Engineer: The target is an ATP-grasp domain-containing protein from an unclassified Nocardioides, possibly just one domain of it.

Target sequence: MSALAALARDERFSWLTPLDRLGGAENKPYQYRRAAAAGVPVPSWIVTTDPDAIPRDGNWVTKPLGPGSFIDGDGNGWIVPTTVADLSEPEIITRVPFILQRQVNATVHARIVTVGQQAWSATLLADELPLDWRLSPAGHHGFTTTPVPENVRELALVASRAVGVGYSAQDWIQDEDGDWWFIDLNPAGQWLFLPEAVATPVTVAIARHIEGRP

Starting minibinder: DLDIDVDDLDFDGANPYVLREVQILKNAIKYLRKKGEPFSDAFKALLRLLIYLYKEYKKGNFKKF

Modelled complex:
Amino acid sequence: MSALAALARDERFSWLTPLDRLGGAENKPYQYRRAAAAGVPVPSWIVTTDPDAIPRDGNWVTKPLGPGSFIDGDGNGWIVPTTVADLSEPEIITRVPFILQRQVNATVHARIVTVGQQAWSATLLADELPLDWRLSPAGHHGFTTTPVPENVRELALVASRAVGVGYSAQDWIQDEDGDWWFIDLNPAGQWLFLPEAVATPVTVAIARHIEGRP
Amino acid sequence: DLDIDVDDLDFDGANPYVLREVQILKNAIKYLRKKGEPFSDAFKALLRLLIYLYKEYKKGNFKKF
């Protein structure tokens, strides 16, 4: 990290998100702390190595601490899924560095893409999809141009500023009560699978954002 | 050099965070090239930035740690 931190201070290398911010921005506990402190609704979450701190009831999911997807050295894409937690074995949960988060049952999923001070959204009905829609081809192809409410779009911009990124692909969910929840932020997330009416203006915004930096 | 295939600009060995930013840039360039006019100016701006980053990479910046 020290050599990376020294390189990241060179402004010539920071056109969307400064390199010294990317490591922190990809960390889910960091995202959740920063977003929640700024007023973004985040489902309750716990990171612990103490089996006695694991909740004994309620519905929870487990998530990786870092990115939920990556590209390996051969160009293959991988997903680290969100899964329902088995609370009956707390010592197993605490053996690896996971986030335990209160499960929110989605009726709608949203991808919200932020570029600078602008944001676009596409939504996906959760009906008949797995818990982690990324595991389903139908999930990727089911996004439509129906937007999130304006206040949710504004909160996504708050989350982006709180985390300190110039680009983000955020995942949000709406629950059965109609409330919206921030789930994930990826400062290098994909956007081109979204409907063209969203993908095109995002791409143009990326280009215009970069043009403002010599 | 508007005909450069951006996937031929090899940043292998660069810092993983640089690789992430470069991949966003390459994807945006390919998308805008395909769209053509009226996106020609945006395409050219992104391509110039990618070429600048590649020149810096060839100078030995952005090495893997």
């Amino acid at each position: 990290m020290s050599a990376l931190a020294a390189l990241a201070r060179d402004e010539r290398f920071s056109w969307l998100t400064p390199l010294d911010r990317l490591g922190g921005a990809e960390n889910k506990p960091y995202q959740y702390r920063r977003a929640a402190a700024a007023g973004v609704p985040v489902p309750s979450w716990i990171v612990t190595t103490d089996p006695d701190a694991i909740p004994r009831d309620g519905n929870w999911v487990t998530k990786p601490l870092g990115p939920g997807s990556f590209i390996d050295g051969d160009g293959n894409g991988w997903i680290v899924p969100t899964t329902v937690a088995d609370l009956s074995e707390p010592e197993i949960i605490t053996r690896v560095p996971f986030i335990l988060q209160r499960q929110v049952n989605a009726t709608v999923h949203a991808r919200i893409v932020t570029v600078g001070q602008q944001a676009w959204s596409a939504t996906l009905l959760a009906d008949e999809l797995p818990l982690d829609w990324r595991l389903s081809p139908a999930g990727h192809h089911g996004f439509t141009t129906t937007p999130v409410p304006e206040n949710v779009r504004e909160l996504a911009l708050v989350a982006s500023r709180a985390v300190g990124v110039g680009y983000s692909a955020q995942d949000w969910i709406q629950d059965e009560d109609g409330d919206w929840w921030f789930i994930d932020l990826n400062p290098a997330g994909q956007w081109l699978f979204l409907p063209e009416a969203v993908a095109t203006p995002v791409t143009v915004a990326i280009a215009r954002h970069i043009e403002g930096r010599p | 050099d508007l005909d450069i295939d951006v996937d031929d600009l090899d940043f292998d060995g660069a810092n993983p965070y640089v690789l992430r930013e470069v991949q966003i840039l390459k994807n945006a360039i390919k998308y805008l090239r395909k769209k053509g006019e009226p996106f020609s100016d945006a395409f050219k701006a992104l391509l110039r930035l990618l070429i600048y980053l590649y020149k810096e990479y060839k100078k030995g910046n952005f090495k893997k740690f």

Analyst: All structures and binding effects here are computed predictions, not measurements.

Engineer: Is binding lost with binder mutations arginine 20 to glutamine and glutamate 21 to aspartate?

Analyst: No, it's predicted to be preserved. In the first helix, Arg20 gives up a salt bridge to target Glu26, and position 21 stops packing on target Trp15. Both shorter replacements only graze the target, so the contacts don't explain the tolerance. The starting design remains the parent sequence.

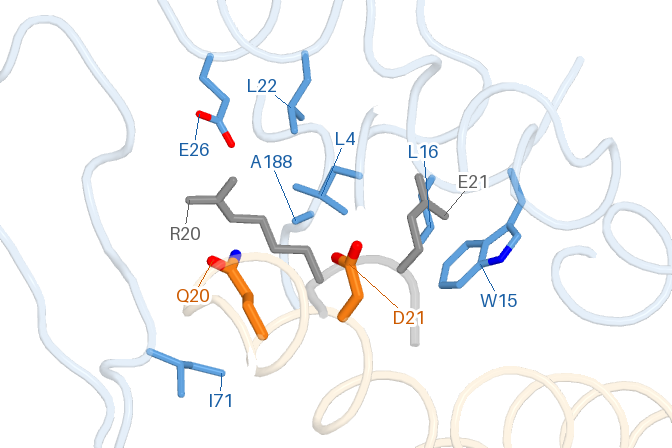
Arginine 20 to glutamine and glutamate 21 to aspartate near target Trp15 and Glu26, with old side chains gray, new ones orange and target residues blue. Only one of the repeated predictions is pictured each time, with dashes for its possible hydrogen bonds; the text follows the consensus of the predictions, so the two can differ.

Engineer: Is tyrosine 31 to leucine a gain-of-affinity mutation?

Analyst: No, predicted affinity falls sharply, and the variant has no reliable bound pose. Tyr31, in the first helix, packs against target Leu192, Ala199, Thr200 and Thr203 and hydrogen-bonds to Thr200. Leucine probably lacks both the reach and the hydroxyl needed, so Tyr31 stays.

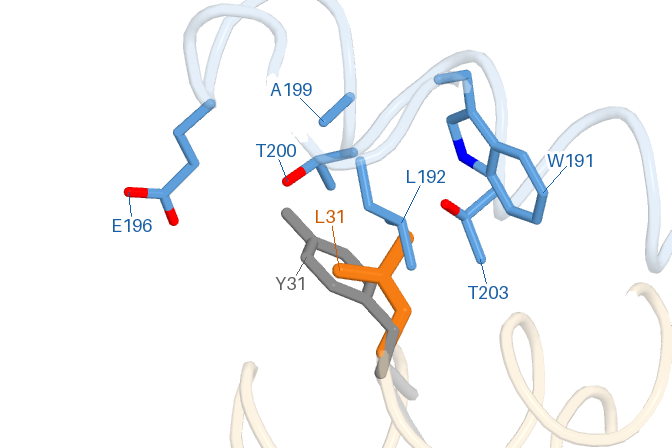
Tyrosine 31 to leucine, overlaid on the parent's pose, near target Leu192, Thr200 and Thr203.

Engineer: Do alanine 28 to tryptophan and leucine 49 to valine together favour binding or disfavour it?

Analyst: They strongly disfavour it in the prediction, leaving no convincing pose. Ala28 lies against target Trp191, and Leu49, in the second helix, against target Ile210. Tryptophan may crowd its site or valine fall short, but the effects can't be separated. Neither is kept.

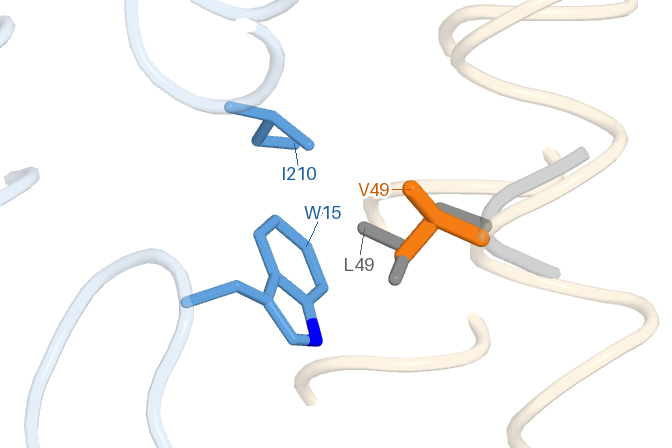
Leucine 49 to valine, overlaid on the parent's pose, near target Trp15 and Ile210.

Engineer: If the binder carried glutamate 56 to arginine, would binding get stronger?

Analyst: No, it's expected to weaken instead. Glu56, in the second helix, has no steady contact, whereas arginine reaches target Leu7, and binder Phe65 picks up target Ser2. Added contacts don't explain a loss, though nearby target Arg12 might repel the positive charge. Glu56 stays.

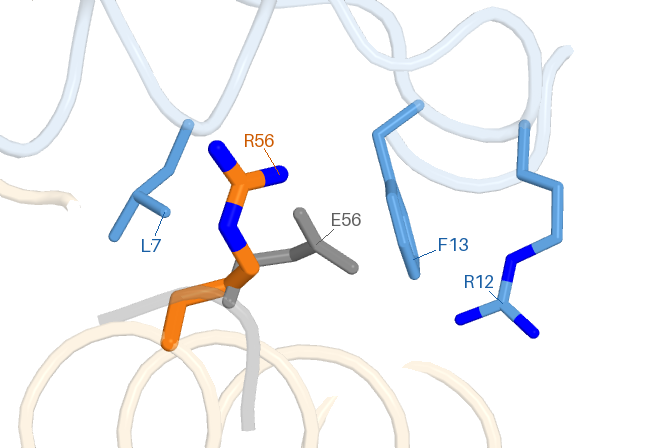
Glutamate 56 to arginine near target Leu7, Arg12 and Phe13.

Engineer: Does the variant with glutamate 21 to glutamine and phenylalanine 65 to leucine weaken or strengthen the association?

Analyst: It strengthens the modelled association and becomes the parent sequence. Gln21 still packs on target Trp15, adds Leu22 and hydrogen-bonds to the Thr17 backbone. At the binder's tail, Leu65 keeps target Leu4 but loses Ala3. Binder Leu53 and Phe62 also gain contacts, with target Phe13 and Leu4 respectively. This variant alone can't credit either mutation.

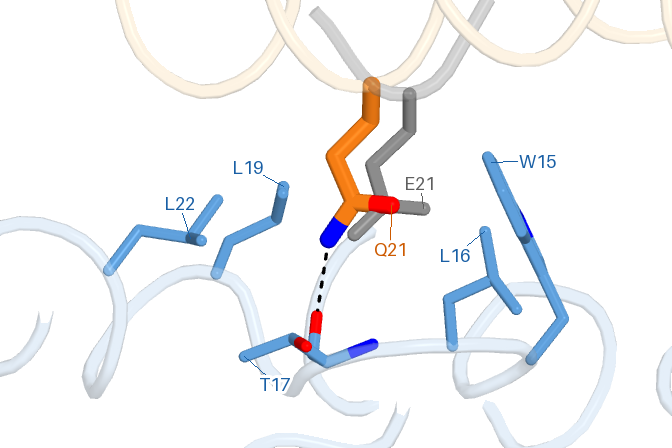
Glutamate 21 to glutamine near target Trp15, Thr17 and Leu22.

Engineer: Is leucine 53 to isoleucine a gain or a loss?

Analyst: Seemingly neither; the prediction is a wash. This second-helix position keeps target Phe13 and adds Trp15. Either hydrophobic shape appears to suit those rings, and Leu53 stays.

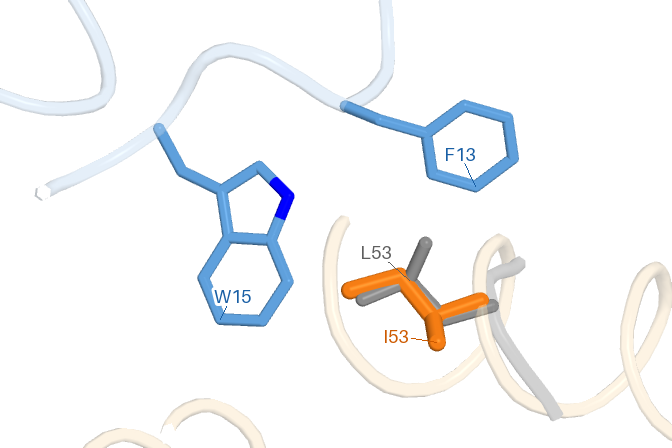
Leucine 53 to isoleucine near target Phe13 and Trp15.

Engineer: Is binding lost with lysine 35 to arginine?

Analyst: No, predicted binding holds level. Both form a salt bridge from the first helix to target Glu196, so either positive side chain seems to serve. Lys35 stays.

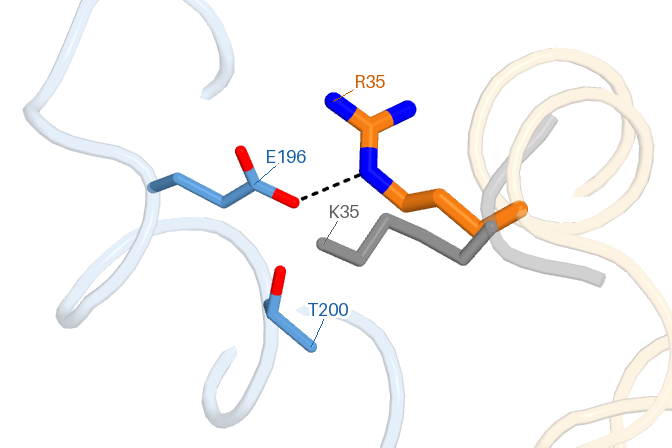
Lysine 35 to arginine near target Glu196 and Thr200.

Engineer: Does leucine 32 to serine raise affinity?

Analyst: No, it greatly reduces computed affinity, and no dependable pose emerges. Leu32, in the first helix, packs on target Thr203. Small, polar serine probably can't supply that nonpolar cover, so it is discarded.

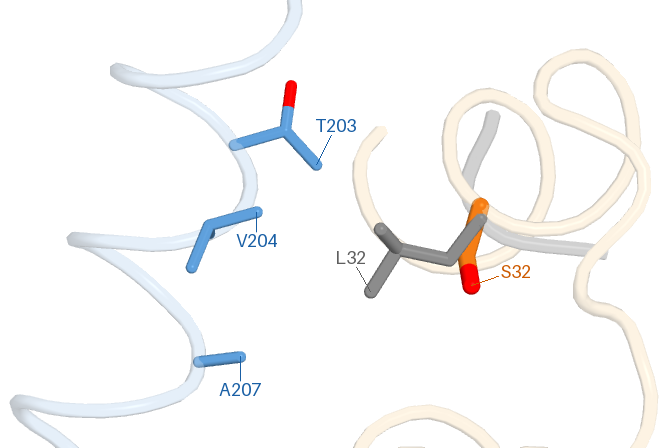
Leucine 32 to serine, overlaid on the parent's pose, near target Thr203, Val204 and Ala207.

Engineer: Does leucine 46 to methionine favour binding or disfavour it?

Analyst: It disfavours predicted binding. From the second helix, methionine keeps leucine's contacts with target Ala207 and Ile210 and adds Ile206, while binder Tyr52 loses target Arg12. The longer, more flexible chain may shift the helix's seating. Leu46 stays.

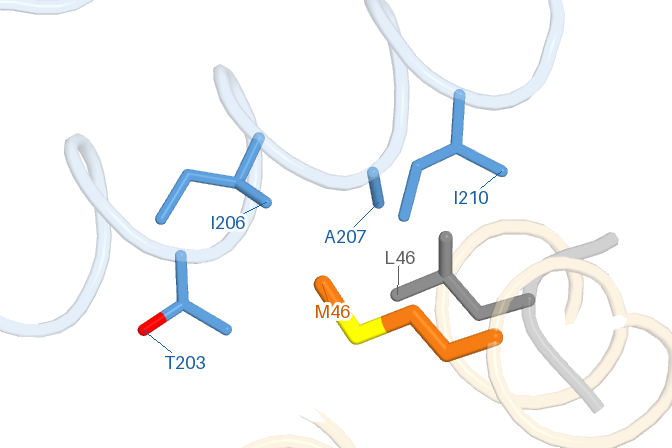
Leucine 46 to methionine near target Ile206, Ala207 and Ile210.

Engineer: With isoleucine 24 to lysine, would binding get stronger?

Analyst: No, it's predicted to become far weaker, with no trustworthy pose. Ile24, in the first helix, nestles among target Leu16, Tyr167, Ala188 and Trp191. Burying a charge in that hydrophobic pocket is probably costly, so Ile24 stays.

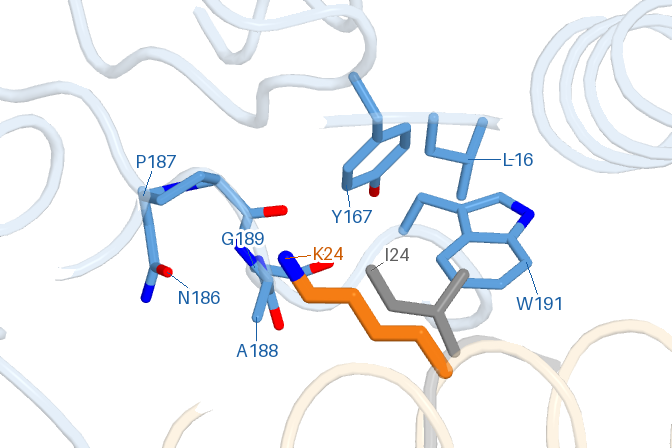
Isoleucine 24 to lysine, overlaid on the parent's pose, near target Leu16, Tyr167, Ala188 and Trp191.

Engineer: Does leucine 32 to glutamine weaken or strengthen the association?

Analyst: It greatly weakens the modelled association, again leaving the pose uncertain. Glutamine is nearer leucine's size than serine is, yet also fares badly. That suggests the position against target Thr203 needs hydrophobicity, not merely bulk. Leu32 stays.

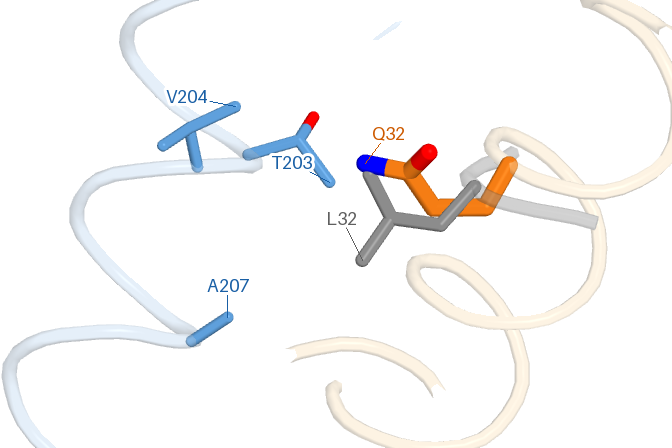
Leucine 32 to glutamine, overlaid on the parent's pose, near target Thr203, Val204 and Ala207.

Engineer: Is asparagine 27 to glutamine a gain or a loss?

Analyst: A predicted gain. This first-helix position trades packing on target Trp191 for a hydrogen bond to target Gln190. The extra methylene probably brings the amide within reach. Gln27 joins the parent sequence.

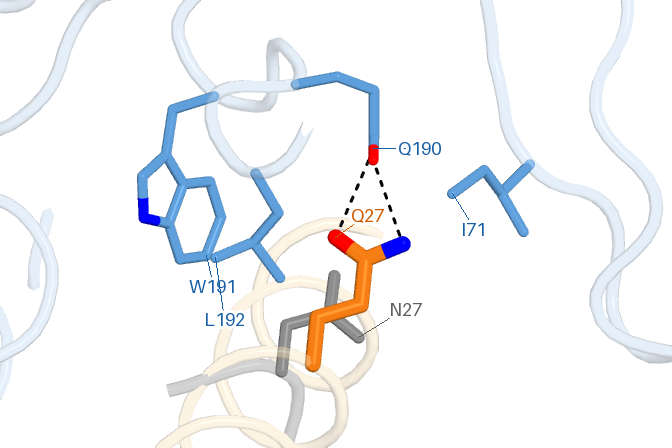
Asparagine 27 to glutamine near target Gln190 and Trp191.

Engineer: Is binding lost with glutamine 21 back to glutamate?

Analyst: Yes, predicted binding declines. Glutamate packs on target Trp15 and Leu16 but loses Leu22 and the hydrogen bonds to the Leu16 and Thr17 backbone. Binder Gln27, Leu46 and Tyr52 each lose a contact too. Glutamine's amide can donate hydrogen bonds, unlike a carboxylate, which suggests it contributed to the earlier paired gain. Gln21 stays.

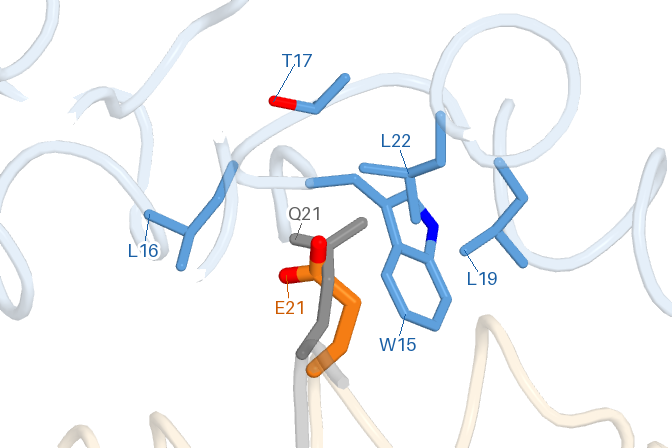
Glutamine 21 to glutamate near target Trp15, Leu16, Thr17 and Leu22.

Engineer: Is leucine 49 to histidine a gain-of-affinity mutation?

Analyst: Yes, computed affinity improves. Histidine keeps target Ile210 and exchanges Phe13 for Ser14, hydrogen-bonding to its backbone. Binder Tyr17, Val18 and Glu56 gain contacts, while binder Asn61 loses one. A compact polar ring seems suited to this boundary between hydrophobic surface and accessible backbone. His49 enters the parent sequence.

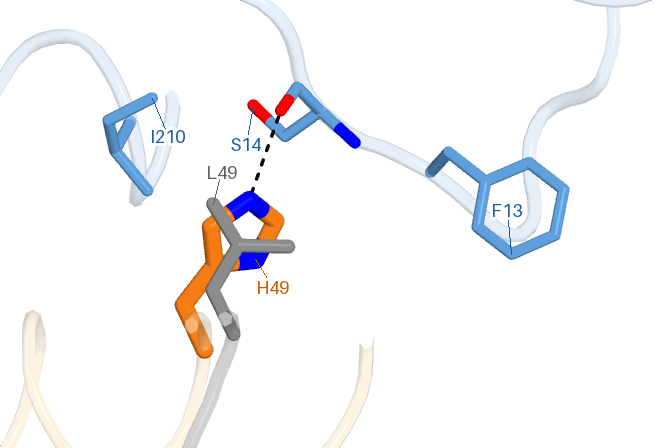
Leucine 49 to histidine near target Phe13, Ser14 and Ile210.

Engineer: Do glutamine 21 to methionine and histidine 49 to tyrosine favour binding or disfavour it?

Analyst: They heavily disfavour it in the prediction. Met21 preserves the packing and Tyr49 rests on target Phe13 and Ile210, but both positions lose their hydrogen bonds to the target backbone. The contacts just gained by binder Tyr17, Val18 and Glu56 also vanish. Packing apparently can't replace those bonds, though neither mutation can be singled out. Both are dropped.

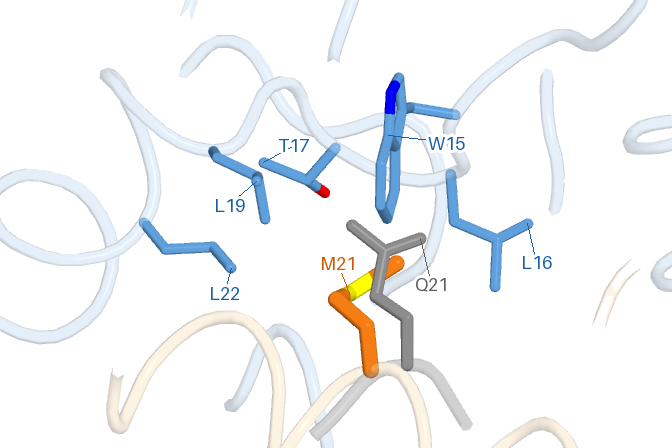
Glutamine 21 to methionine near target Trp15, Leu16, Thr17 and Leu22.

Engineer: If the binder carried glutamine 23 to lysine, would binding get stronger?

Analyst: No, it's expected to stay about the same. Gln23, in the first helix, packs on target Ile71, while lysine only brushes target Gln190. The position seems to contribute little, and Gln23 stays.

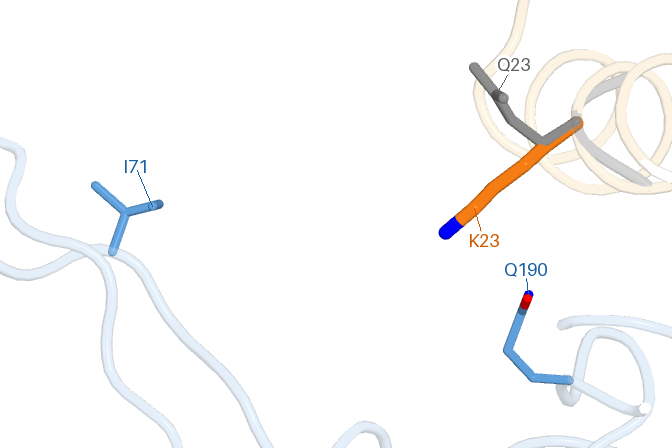
Glutamine 23 to lysine near target Ile71 and Gln190.

Engineer: Which design is best overall?

Analyst: The one carrying Gln21, Gln27, His49 and Leu65. It is predicted to bind far better than the start, with a confidently modelled interface.

Final sequence: DLDIDVDDLDFDGANPYVLRQVQILKQAIKYLRKKGEPFSDAFKALLRHLIYLYKEYKKGNFKKL

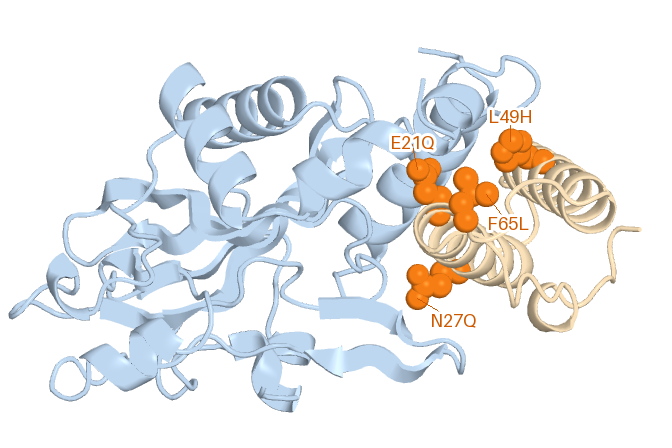
The final complex, with the target pale blue, the binder pale orange and side chains that differ from the start as orange spheres.

Engineer: What does this target want from a binder?

Analyst: The predictions favour a hydrophobic core: binder Ile24 in the pocket beside target Trp191, Leu32 on target Thr203, Leu46 against target Ala207 and Ile210, and Tyr31 both packing and hydrogen-bonding at target Thr200.

Around that core, they favour side chains that hydrogen-bond to the target's loop backbone: binder Gln21 to Leu16 and Thr17, and binder His49 to Ser14. Glutamine is also preferred over asparagine at binder position 27, although its bond to target Gln190 doesn't persist in the final model. Binder position 35 takes lysine or arginine opposite target Glu196, while binder Glu56 ends up salt-bridged to target Arg12. Binder positions 23 and 53 tolerate the replacements tried.

The predictions argue against lysine at 24, polar residues at 32, leucine at 31, methionine at 46, glutamate at 21, arginine at 56, and giving up the backbone hydrogen bonds at 21 and 49 together.